# Fitting a minibinder to a FecR family protein

The target, a FecR family protein from Siphonobacter, poses a mixed chemical problem. Its site combines nonpolar helix surfaces, an exposed strand and several arginines, so a binder must cover greasy patches while giving polar groups partners to replace the water they lose.

The target sequence, which may be one domain of the protein: MDYSAYGADDFLRDASFRRWVLKTASGDEQFFWDNYYLRQPAQQAEMDRAAAWIRDFRSAYNEISEEEIDGEVDRLVASARGTRKPFFRIAWGAAAAVVLTAGLFWWTQRPARVQPVAVVTGEKGLKEHAYLEKKNSSAKPMLLTLDDKSSVLLQPNSRIVVGKSKGTGKREVFLDGEAFFEVRKDPANPFYVYTQGLVARVLGTSFSVASRNKIVTVTVKTGKVSVFPDEEAASASGVVLTPNQRLTFREQQMTFSKIEDAEELTMPIQQLSFDFRRTPLSEVFAALEKAYGIPIRYDKELLGRCQLTALLGDEPLPEKLNLISRTMELDYTLSSSEIVIRGTGCKQLIPLNHTTSNP

The starting minibinder, 82 residues long: MKVEEYEADSAEDAKMLRRILFALLQEKYPGAEPDVAIAPGITSPDAPGFEIHLNLYKDDKLVARIRIQRKDGKWYVYLELF

None of these binders has been made or tested, and all structures and binding effects are predictions. Each design mutates the running best, initially the starting binder, and is compared with it.

## Design 1: D9->E and S44->Y

Modeling suggests that, with D9->E and S44->Y, the binder loses a great deal of affinity. Binder D9 sits in a loop and forms a salt bridge with target R19. The longer glutamate keeps that bridge and also lies against the arginine. In another binder loop, S44 grazes target L323, whereas tyrosine finds no lasting partner.

The binder shifts on the target, and its F50 loses contact with target R326. That rearrangement may explain the loss, but neither mutation can be blamed alone. Both are dropped.

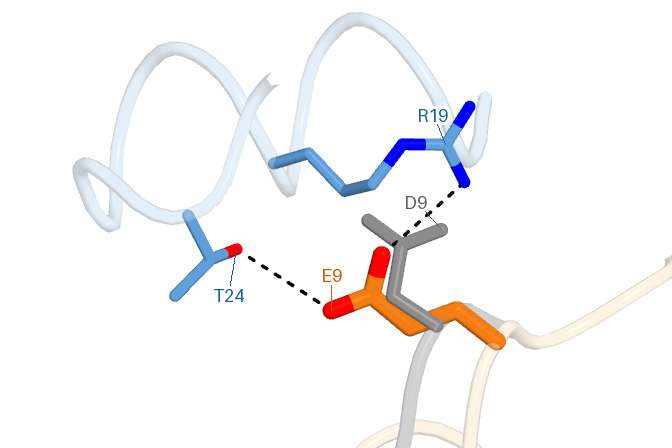
Binder D9->E near target R19 and T24, with the old side chain gray, the new one orange and target residues blue. Only one of the repeated predictions is pictured each time, with dashes for its possible hydrogen bonds; the text counts only contacts that most of the models share.

## Design 2: F50->Y and W75->R

The predicted binding verdict for F50->Y with W75->R is much worse. Binder loop residue F50 rests against target L323 and R326, while tyrosine keeps only the leucine contact. On the binder's fifth strand, W75 lies against target D74, and arginine instead pairs with target D70.

The pose moves, and binder P45 loses its hold on target L323 and R326. The new salt bridge apparently cannot repay the lost packing, and the start remains the running best.

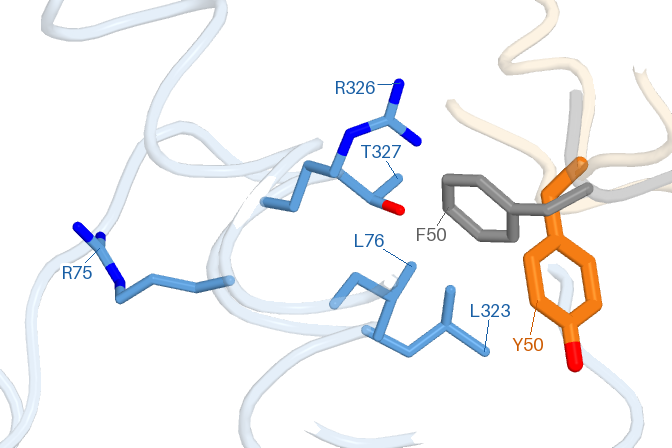
Binder F50->Y with target R75, L76, L323, R326 and T327.

## Design 3: V36->Y

Variant V36->Y behaves as an improved binder in the prediction. Position 36, on the binder's second strand, makes backbone hydrogen bonds with target Q307 and T309, while its side chain meets target T327 and M328. Tyrosine preserves all of this, and its broad ring may cover the patch more fully than valine.

The pose also adjusts: binder E4 pairs with target R13, and binder R18 hydrogen-bonds to the backbone of target T327, although some packing elsewhere is lost. Part of the benefit may therefore be indirect. Y36 is carried forward.

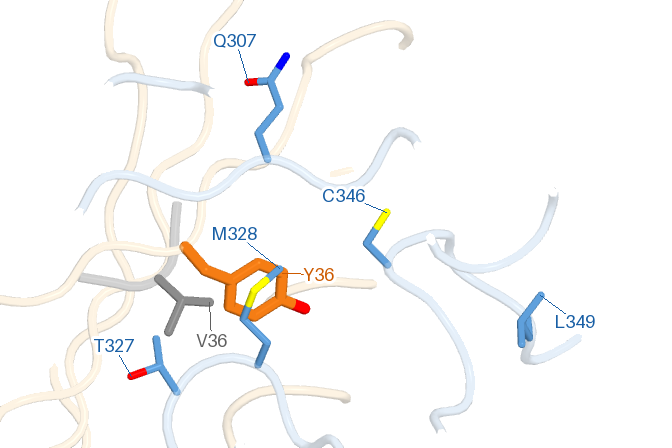
Binder V36->Y with target Q307, T327, M328, C346 and L349.

## Design 4: A11->E

For the A11->E variant, predicted affinity rises relative to the running best. On the binder's first helix, A11 has no consistent target contact. Glutamate supplies the reach and negative charge for a salt bridge with target R326, a likely source of the gain. One turn along the helix, binder K15 gains a hydrogen bond to that arginine's backbone. E11 joins Y36 in the running best.

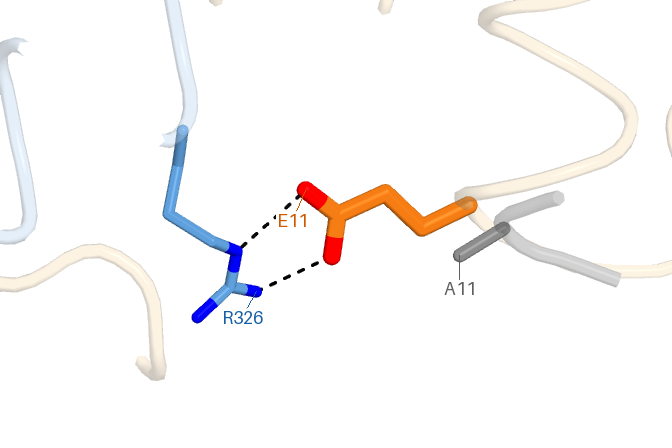
Binder A11->E beside target R326.

## Design 5: A23->R and P45->V

Modeling suggests that, with A23->R and P45->V, the binder roughly retains its affinity. Binder A23, on the first helix, touches target F57 and L352, and arginine exchanges the leucine for target W53. Binder loop residue P45 lies against target E319, N322, L323 and R326. Valine covers much the same surface, but the backbone hydrogen bond at this position moves from target R326 to E319.

These look like even trades, though opposing effects could also cancel. Neither mutation is kept.

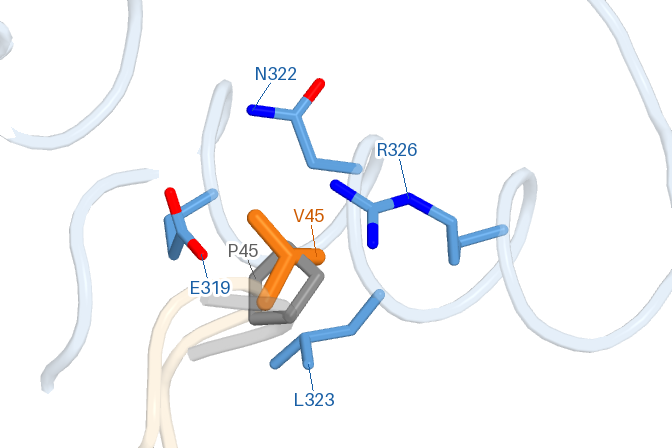
Binder P45->V with target E319, N322, L323 and R326.

## Design 6: E11->A and L81->E

The computed verdict on E11->A with L81->E is weaker binding. Alanine removes the salt bridge to target R326, and binder K15 loses its hydrogen bond to the same residue. Position 81, on the binder's fifth strand, has no persistent target contact as either leucine or glutamate.

Undoing design 4 plausibly accounts for the decline, although an indirect cost from L81->E cannot be excluded. The running best stands.

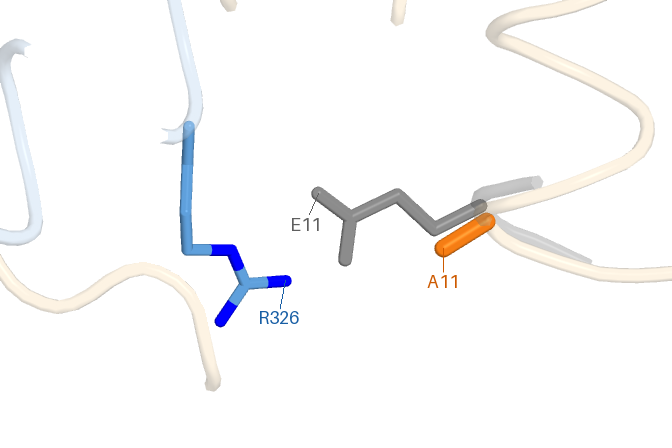
Binder E11->A beside target R326.

## Design 7: Y6->Q

Variant Y6->Q is predicted to bind about as well as the running best. Y6, on the binder's first strand, leans on target R13 and hydrogen-bonds to it. Glutamine keeps the packing without the bond, which suggests that the bond adds little, perhaps because water can substitute. Y6 stays.

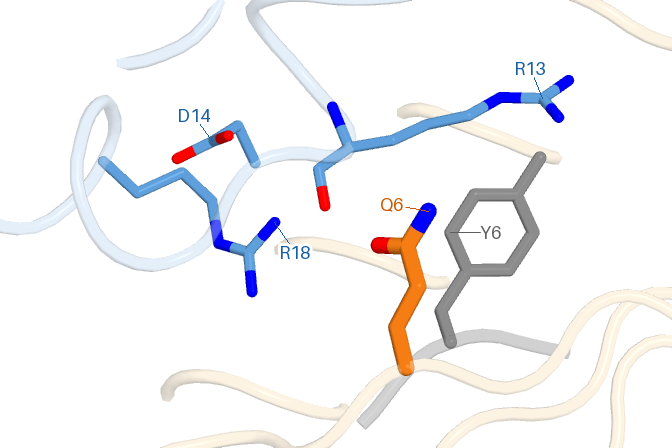
Binder Y6->Q with target R13, D14 and R18.

## Design 8: P45->W and D60->W

For the variant with P45->W and D60->W, modeled affinity stays about level. Tryptophan at binder position 45 still covers target L323 and R326, giving up N322 and reaching T327. In another binder loop, replacing D60 turns a salt bridge with target R278 into a glancing contact. Together the bulky rings bring no evident advantage, and neither is adopted.

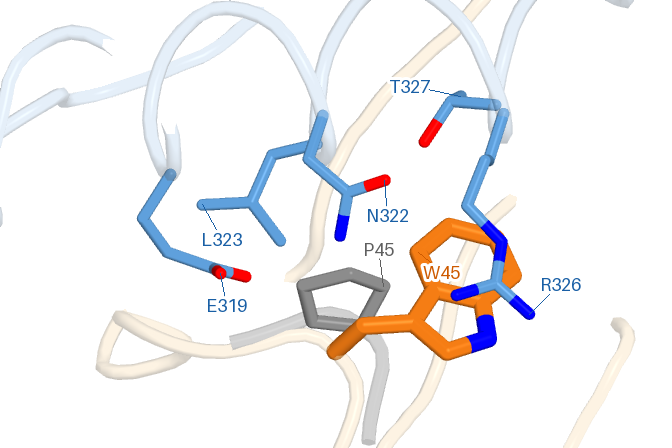
Binder P45->W with target E319, N322, L323, R326 and T327.

## Design 9: E11->A and P45->V

Modeling suggests that, with E11->A and P45->V, the binder keeps about the same affinity. The bridge to target R326 disappears again, but binder V45 lies against that arginine and binder F50 regains contact with it. Binder R18 and R19 also settle against target E329.

This packing may offset the missing bridge, so the value of E11 seems to depend on its surroundings. The running best is unchanged.

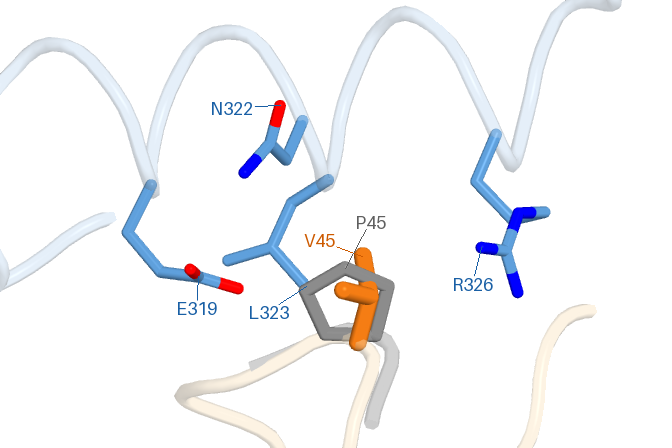
Binder P45->V among target E319, N322, L323 and R326.

## Design 10: F50->Y

The predicted binding verdict for F50->Y alone is steady. In the running best, binder F50 only brushes target L323 and R326, and tyrosine is similarly peripheral, adding a faint touch on target T327. The large loss in design 2 may thus reflect W75->R, the combination or the earlier pose. F50 is retained.

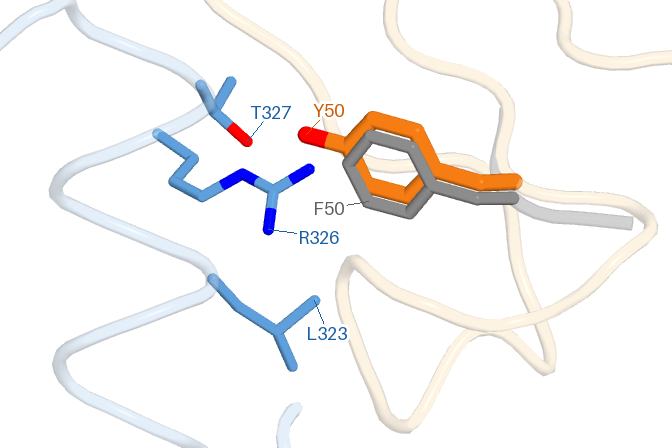
Binder F50->Y with target L323, R326 and T327.

## Design 11: Y36->D

Variant Y36->D behaves as a compromised binder in the prediction. The backbone bonds to target Q307 and T309 survive, as does contact with M328, but packing against T327 is lost. Binder K15 also loses its bond to the backbone of target R326. Aspartate probably covers too little of this patch and is costly to shield from water. Y36 stays.

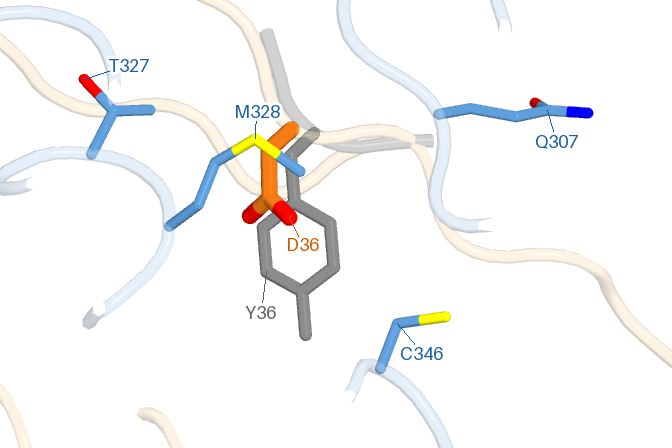
Binder Y36->D with target Q307, T327, M328 and C346.

## Design 12: E7->P and P45->V

For the variant with E7->P and P45->V, predicted affinity rises. On the binder's first strand, E7 only skims target A15 and R18. With proline there, the backbone hydrogen-bonds to target R18, perhaps because the ring holds it in a suitable shape. Binder V45 again bonds through its backbone to target E319, while binder E11 and K15 close against target R326.

Earlier pairs containing P45->V were neutral, which hints at a role for P7, but no design isolates either mutation. Both are carried forward.

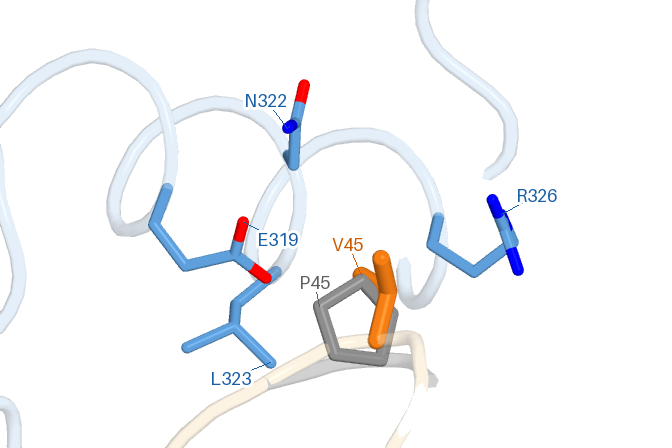
Binder P45->V alongside target E319, N322, L323 and R326.

## Design 13: I42->L

Modeling suggests that, with I42->L, the binder's affinity is essentially unchanged. Binder loop residue I42 scarcely reaches target L323, while the differently branched leucine rests against it. However, binder A23 and E27 lose contact with target Q348 and L352, respectively, possibly cancelling any benefit. The mutation is left out.

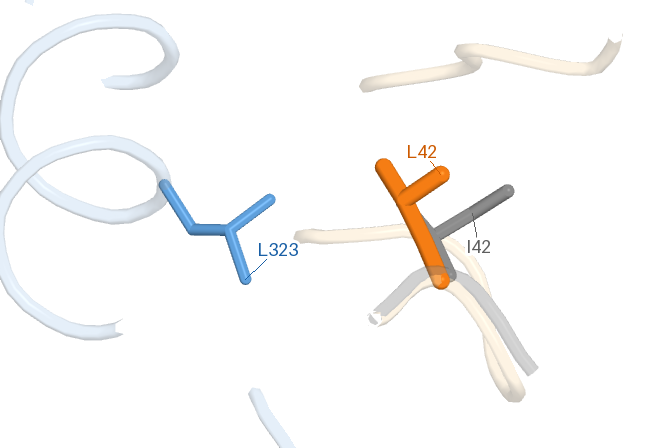
Binder I42->L beside target L323.

## What this target wants from a binder

The overall best is design 12, which carries E7->P, A11->E, V36->Y and P45->V and is predicted to bind far better than the start.

Its sequence: MKVEEYPADSEEDAKMLRRILFALLQEKYPGAEPDYAIAPGITSVDAPGFEIHLNLYKDDKLVARIRIQRKDGKWYVYLELF

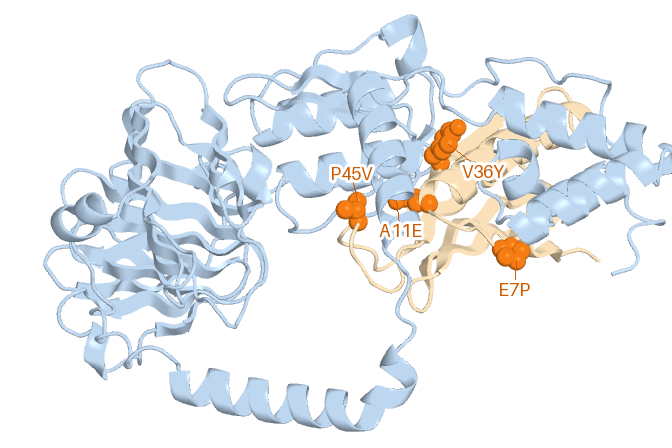
The final complex, with the target pale blue, the binder pale orange and side chains that differ from the start as orange spheres.

In the modeled interface, binder Y36 and I38 pair their backbones with the target strand at Q307 and T309. Nonpolar binder residues M16, L17, I20 and L24 cover the patch around target L12, W53, I54 and F57. Acidic binder residues D9, E11, D13 and D60 meet target R19, R326, R18 and R278, respectively. Most of these positions were never varied alone.

The predictions most clearly favor a large aromatic side chain, tyrosine, at binder position 36 and an acidic one, glutamate, at 11. They also favor proline at 7 together with valine at 45, and tolerate the single substitutions tried at 6, 42 and 50. They disfavor a short, charged side chain at 36, the pairing of E11->A with L81->E, and especially the combinations that shift the binder and loosen its loop from target L323 and R326.